Antibody substitutions against a MaoC family dehydratase

The target is a MaoC family dehydratase from Alphaproteobacteria.

Target sequence: MPAVDRAYVGHRFRPVAAVVEPRRLHAFFKAIGETNPAVIDPDESGLVAIPPTYLFCLEMLDADNPFGFVEEIGIGIGDILHADQSFTYHRPVHVGDRLTFQARVSDIFDKKNGQLTFVIQHVAVTDQNGRLAAEIRRTFVIKQEAPLQ

Starting antibody Fv, numbered sequentially along each chain: VH: QVQLLESGGKLVKPGGSLRLSCAASGFTFRDYMMIWIRQAPGKGLEWISYINRFPKRKIYADSLMGRFTISRDNAKNSLYLQMNSLRTEDTAVYYCARLVNEPGDDPSDKLYFDHWGQGTLVTVSS VL: DIVMTQSPLSLPVTPGEPASISCRSSQSLQDFDGINFLEWYLQKPGQSPQLLIYLASNRASGVPDRFSGSGSGTDFTLKISRVEAEDAGVYYCMQDYLLPDTFGGGTKVEIK

Computed backbone of the complex, before any changes:
Amino acid sequence: MPAVDRAYVGHRFRPVAAVVEPRRLHAFFKAIGETNPAVIDPDESGLVAIPPTYLFCLEMLDADNPFGFVEEIGIGIGDILHADQSFTYHRPVHVGDRLTFQARVSDIFDKKNGQLTFVIQHVAVTDQNGRLAAEIRRTFVIKQEAPLQ
Amino acid sequence: QVQLLESGGKLVKPGGSLRLSCAASGFTFRDYMMIWIRQAPGKGLEWISYINRFPKRKIYADSLMGRFTISRDNAKNSLYLQMNSLRTEDTAVYYCARLVNEPGDDPSDKLYFDHWGQGTLVTVSS
Amino acid sequence: DIVMTQSPLSLPVTPGEPASISCRSSQSLQDFDGINFLEWYLQKPGQSPQLLIYLASNRASGVPDRFSGSGSGTDFTLKISRVEAEDAGVYYCMQDYLLPDTFGGGTKVEIK
């Protein structure tokens, strides 16, 4: 079975929405061992530092499988050698904000004579007013068992 | 050489239903994402819907409020739009178009709608 | 939704003279790689739209080099260096950065 089809470049995933809830955020800080009140409590405007990994957790709230989105484009979880994320922030996020995640496949390319396939996912994160708050670059490295023909 | 031909547009009463077709030729239809776009008389263009090649993923403009369904038959090189509960504001020329995703050194240079059909007119009136 | 605003709405042009059409978006169309998700289309009288420029500045195959696109972020421009009679029609910009994809209101170019 071909692991990845380059025709998926430009593929758009179903938008996902999640709310920045104070109880869930506080539980997340506890789980990662963060206890500093200056970090975990909102400031006077309701602004709180949202760790990058929490954005990913918010995105996955409706998912039965955290990697279900890669399976949508034909990638088996067992074929993933590496997964990486980087984040670009554009606007602050407040407790109570409703974030919408809009993902697309931005690129698919091969390395090492087709032995490795890189899949790049772009995720735009917008607030309740439709304003861009963050962007997530997600990279998957997929092992191919045989040359594509 | 690439050709897209819409058909099925006609006069329909409000509340009625209609199915549009788009016949594709001159390219490998099953390899492309497809879209529907409409243009009301004297108005600008409005995106309606996308469908991927498999065709598992379907995305709709919120303004349709669940009344339209996009589908495709890759064996027949055909794209469809099922329109239900039609309203007078649905009166428009409906176009199908394809999304380019041909391989190249920089795949991002190929994400655009390069070919449109001639359109089919849907009129919703009592 | 990203609002796309074109100006002018109507542009009468003498053949051989340059033309310039502006498109502004309500938020940036530029992604983290600097790619601007903005296309230009021309709809000639009685025809369906045809692609002129993709990703802000790249001419589509078969488009004459008198057409050029520029701009980034929220401000984009389509220029025609020397307008010809066959350039008459309505020009649309479109963003495909965020769903739903949205179009500008159009600029009607008329040959005087």

All structures and binding effects described here are computed, not measured.

The first variant, heavy D109S, is predicted to boost binding. Neither aspartate nor serine at this CDR-H3 position keeps a steady contact with the target, so the contacts do not explain the gain. This variant becomes the parent, the design on which further changes are built and judged.

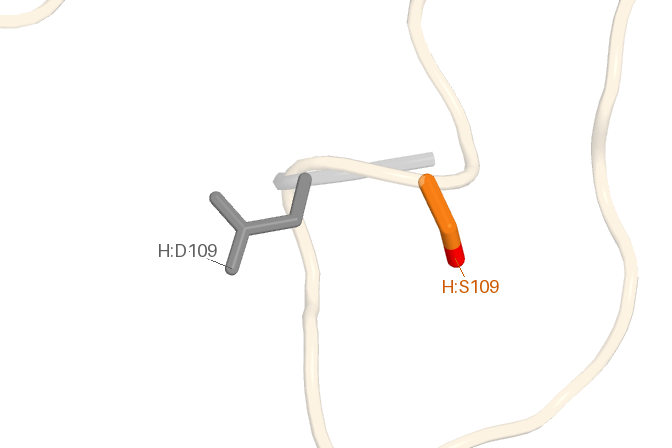
Heavy D109S, with the old binder laid onto the new pose; close-ups show old side chains in gray, new ones in orange and target residues in blue, though none is near enough here. These views use one predicted model apiece and draw its polar contacts as dashes; only those that persist from model to model count as bonds in the text.

Combining heavy Y50H with light F32L leaves predicted affinity about the same. In CDR-H2, histidine rests against target R12 as tyrosine did. In CDR-L1, phenylalanine lies across target H122, E135 and R137 and makes a backbone hydrogen bond to E135, whereas leucine sits against T88 and E135 without that bond. New hydrogen bonds, including those from light D31 and D33 to target H122, may compensate. The parent is unchanged.

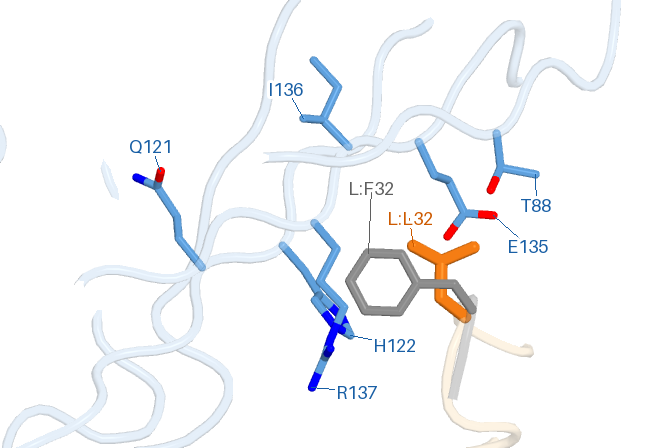
Light F32L with target T88, H122, E135 and R137.

Heavy R53S, in CDR-H2, is predicted to be helpful. The arginine forms a salt bridge with target D5, while serine only grazes A7, and heavy D31 now sits near the like charge of D5. However, neighboring heavy N52 gains hydrogen bonds to target H11 and the R12 backbone. The smaller residue may let the loop settle in a way that is worth more than the salt bridge. S53 is kept.

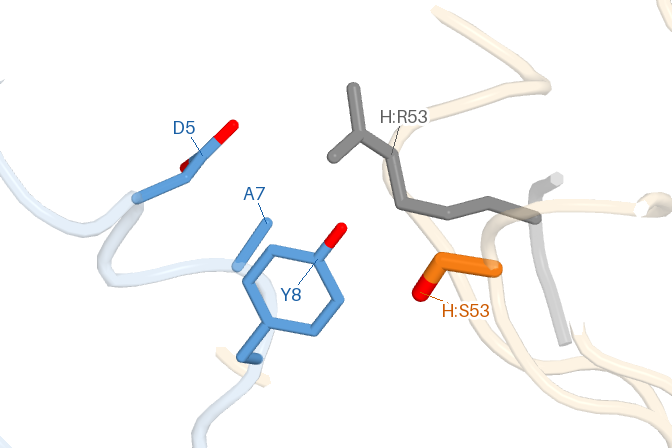
Heavy R53S with target D5, A7 and Y8.

One position along, heavy F54N is predicted to be harmless, though no improvement. The phenyl ring leans on target Y8, in a helix, while asparagine finds no steady partner. Heavy N52 also loses its bond to the R12 backbone. The aromatic contact appears dispensable, but the parent retains F54.

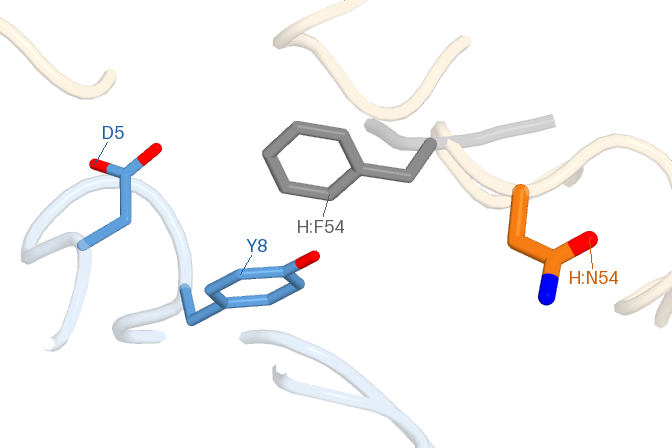
Heavy F54N with target D5 and Y8.

With light F32L and light D101R together, predicted affinity decreases sharply. Leucine again gives up the H122 contact and the backbone bond to target E135. In CDR-L3, D101 forms a salt bridge with target R12, and arginine replaces it with two positive charges side by side. The pose shifts, and heavy N52 loses both hydrogen bonds. Since F32L was tolerated in another pairing, charge repulsion is the likelier cause, though it is not tested alone. Both substitutions are dropped.

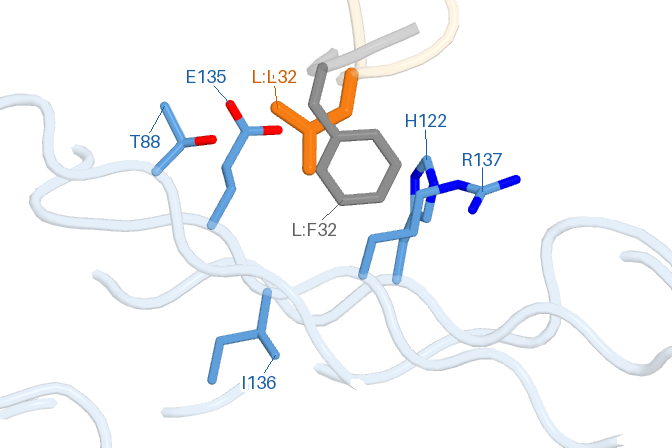
Light F32L with target T88, H122, E135, I136 and R137.

Light F32Y paired with light D33Q is far inferior by the score. In the parent, these CDR-L1 neighbors meet the target's strands, F32 covering H122, E135, I136 and R137 while D33 forms a salt bridge with R137. The variant adds a hydroxyl to one and takes the charge from the other. It cannot be placed reliably on the target, so the pair alone does not reveal which change matters. Neither is kept.

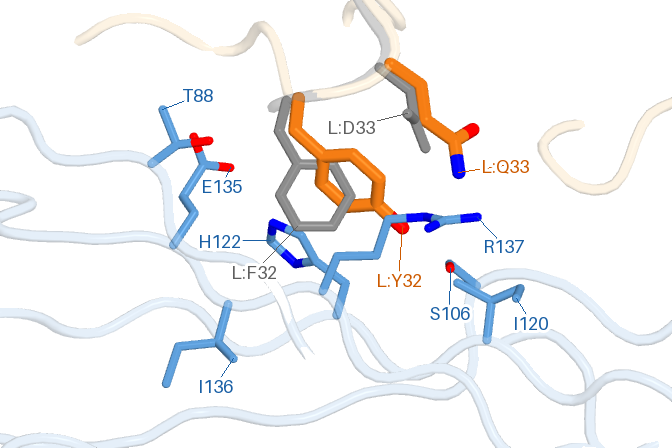
Light F32Y and D33Q with target H122, E135, I136 and R137.

On its own, light D33G is predicted to diminish binding greatly. Glycine removes the carboxylate that pairs with target R137, and again no dependable binding pose emerges. Added flexibility could contribute, but glycine and glutamine share the loss of negative charge, which points to the salt bridge. D33 stays.

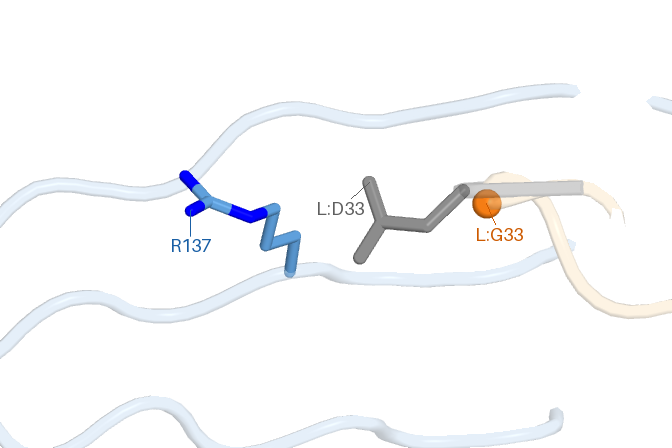
Light D33G with target R137.

Heavy G104D, in CDR-H3, makes little difference to the score. An aspartate might be expected to pair with nearby target R6, but it only brushes that residue, as glycine does. New contacts from heavy F54 to target H11 and from heavy P55 to target E72 bring no net benefit, and the parent stands.

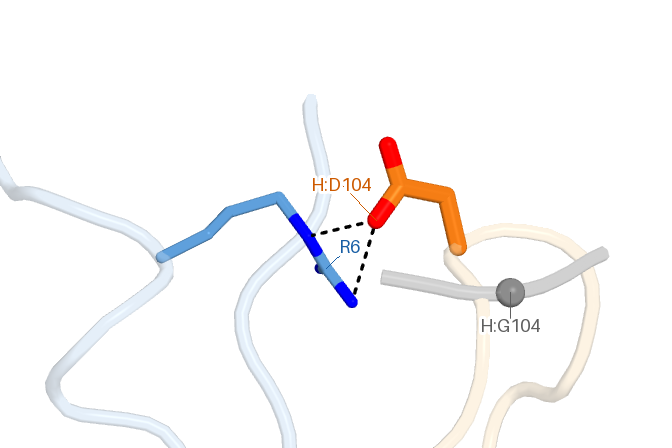
Heavy G104D with target R6.

The combination of heavy N101D and light Y97W is predicted to be harmful. In CDR-H3, N101 lightly touches target R6, A7 and V9, and aspartate gains a salt bridge to R6. In CDR-L3, tryptophan keeps the tyrosine's packing against target H122 and L132 and adds a backbone bond to R104, but loses the hydrogen bond to E135. Heavy Y50 also loses a bond to the target R12 backbone. Those losses may outweigh the gains, though the two effects cannot be separated. Neither substitution is carried forward.

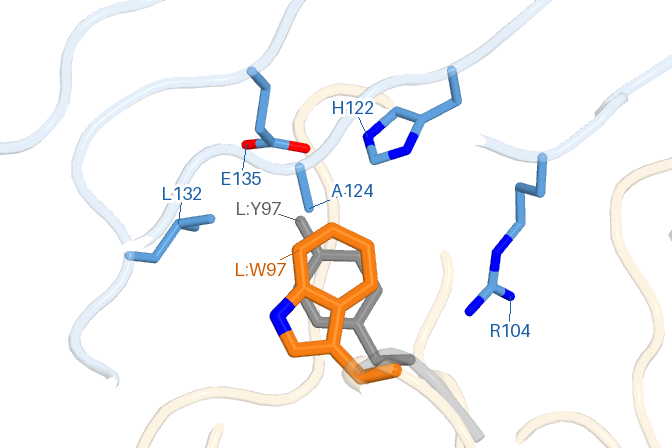
Light Y97W with target R104, H122, L132 and E135.

Heavy N52R with light D31E brings a large decrease in predicted affinity. The parent's N52 nestles against target H11 and hydrogen-bonds to both H11 and the R12 backbone, while light D31, in CDR-L1, only skims target H122 and E135. The variant has no reliable modelled placement. A long, positive arginine beside target R12 and R14 is a plausible cause, but the longer glutamate could contribute too. The pair is discarded.

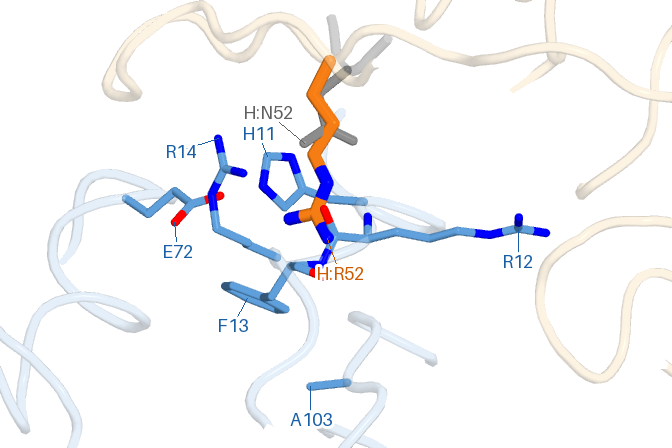
Heavy N52R laid onto the earlier design's pose, with target H11, R12, R14 and E72.

Taken alone, light F32Y is predicted to be harmless. Tyrosine no longer contacts target I136, but preserves the packing on H122, E135 and R137 and the backbone bond to E135. This suggests that D33Q drove the earlier decline of the F32Y and D33Q pair. With nothing gained, F32 remains.

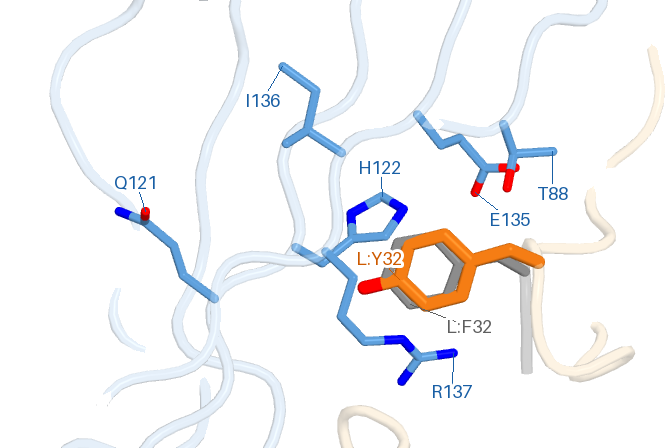
Light F32Y with target H122, E135, I136 and R137.

Heavy N52L is predicted to diminish binding severely. Leucine is close to asparagine in size but lacks the amide that can bond to target H11 and the R12 backbone, and the model finds no convincing pose. Together with the arginine variant, this suggests that the site needs a compact polar side chain. N52 is retained.

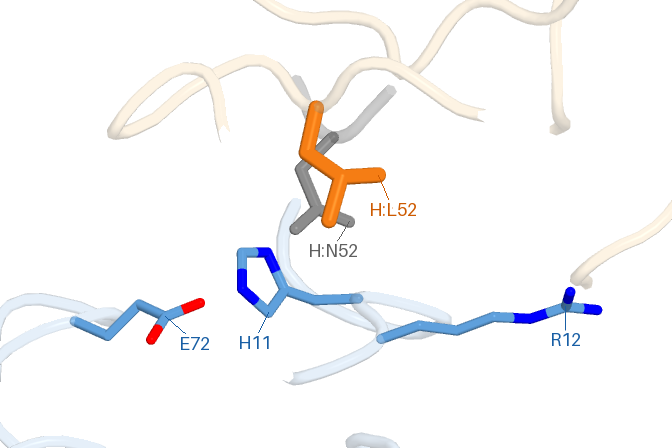
Heavy N52L laid onto the earlier design's pose, with target H11, R12 and E72.

When heavy R57Q joins light D101S, predicted affinity increases. In CDR-H2, R57 hardly reaches target E71 and E72, whereas glutamine packs against and hydrogen-bonds to both R14 and E72. A neutral amide plausibly suits a spot flanked by opposite charges. Serine gives up the light D101 salt bridge to target R12, but light D96 forms one instead, and heavy N101 gains a bond to the target R6 backbone. Light 101 thus seems able to lose its charge, even though the variant reversing it fared badly. Both substitutions enter the parent, with their separate contributions unknown.

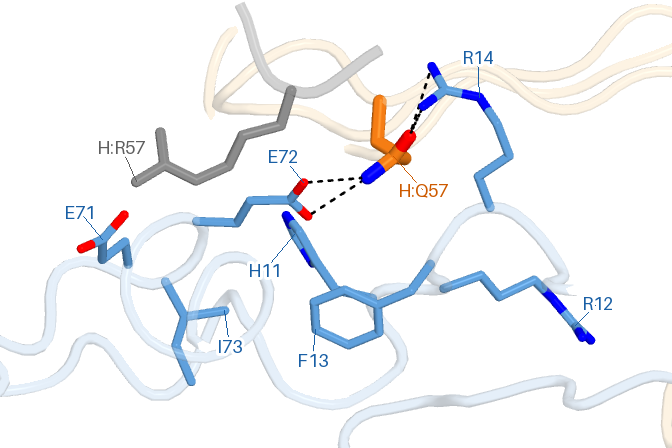
Heavy R57Q with target R12, R14, E71 and E72.

Heavy N101L is predicted to be very harmful. In the current parent, this asparagine hydrogen-bonds to the backbone of target R6, A7 and V9 and packs against A7 and V9. Leucine's side chain cannot make such bonds, and the complex is no longer modelled with confidence. The amide probably matters here, since aspartate, which also lacks its hydrogen-bond donor, was part of an inferior variant. N101 stays.

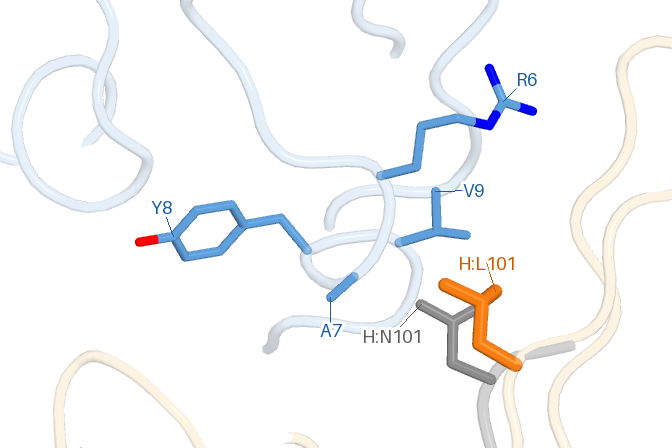
Heavy N101L with target R6, A7, Y8 and V9.

Heavy D31K together with heavy L111V is superior by the score. In CDR-H1, aspartate only just touches target A7, while lysine lies along D5 and forms a salt bridge with it, restoring a positive partner that R53S removed. In CDR-H3, leucine contacts target G10, and the shorter valine meets both V9 and G10, although heavy M33 loses its G10 contact. Better charge matching and a closer fit could each contribute. Both are kept.

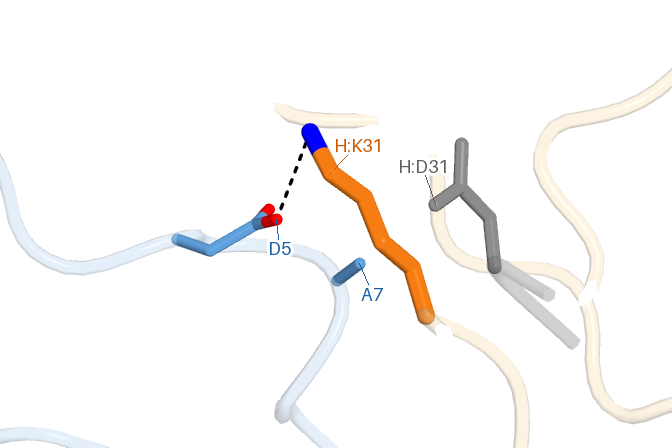
Heavy D31K with target D5 and A7.

That variant is the best design overall, carrying heavy D31K, R53S, R57Q, D109S and L111V plus light D101S. It is far superior to the start by the score, and its predicted interface is moderately confident.

Final sequence: VH: QVQLLESGGKLVKPGGSLRLSCAASGFTFRKYMMIWIRQAPGKGLEWISYINSFPKQKIYADSLMGRFTISRDNAKNSLYLQMNSLRTEDTAVYYCARLVNEPGDDPSSKVYFDHWGQGTLVTVSS VL: DIVMTQSPLSLPVTPGEPASISCRSSQSLQDFDGINFLEWYLQKPGQSPQLLIYLASNRASGVPDRFSGSGSGTDFTLKISRVEAEDAGVYYCMQDYLLPSTFGGGTKVEIK

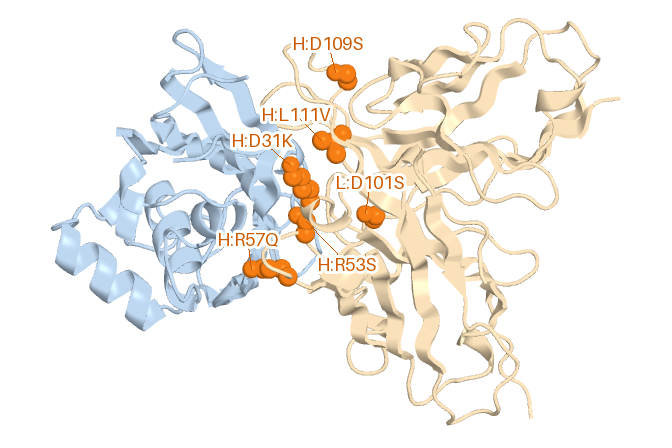
The final complex, with the target in pale blue, the binder in pale orange and side chains that differ from the start as orange spheres.

Along target D5 to R14, the predictions favor compact polar side chains that can bond to the backbone, above all asparagines at heavy 52 and 101. Small serine is favored over arginine at heavy 53. Lysine at heavy 31 facing target D5, valine at heavy 111 against V9 and G10, and glutamine at heavy 57 between R14 and E72 also fit, though each was introduced as part of a pair.

On the target's strands, the predictions favor an acid at light 33 for R137. Phenylalanine or tyrosine serves at light 32, and the tyrosine at light 97 both packs on target H122 and bonds to E135. In the final model, light D31 and D96 supply acids for target R104 and R12. The changes to avoid are leucine at either key asparagine, loss of the light D33 charge and, probably, arginine near target R12. A salt bridge alone does not guarantee higher predicted affinity, and is best weighed against the hydrogen bonds gained or lost around it.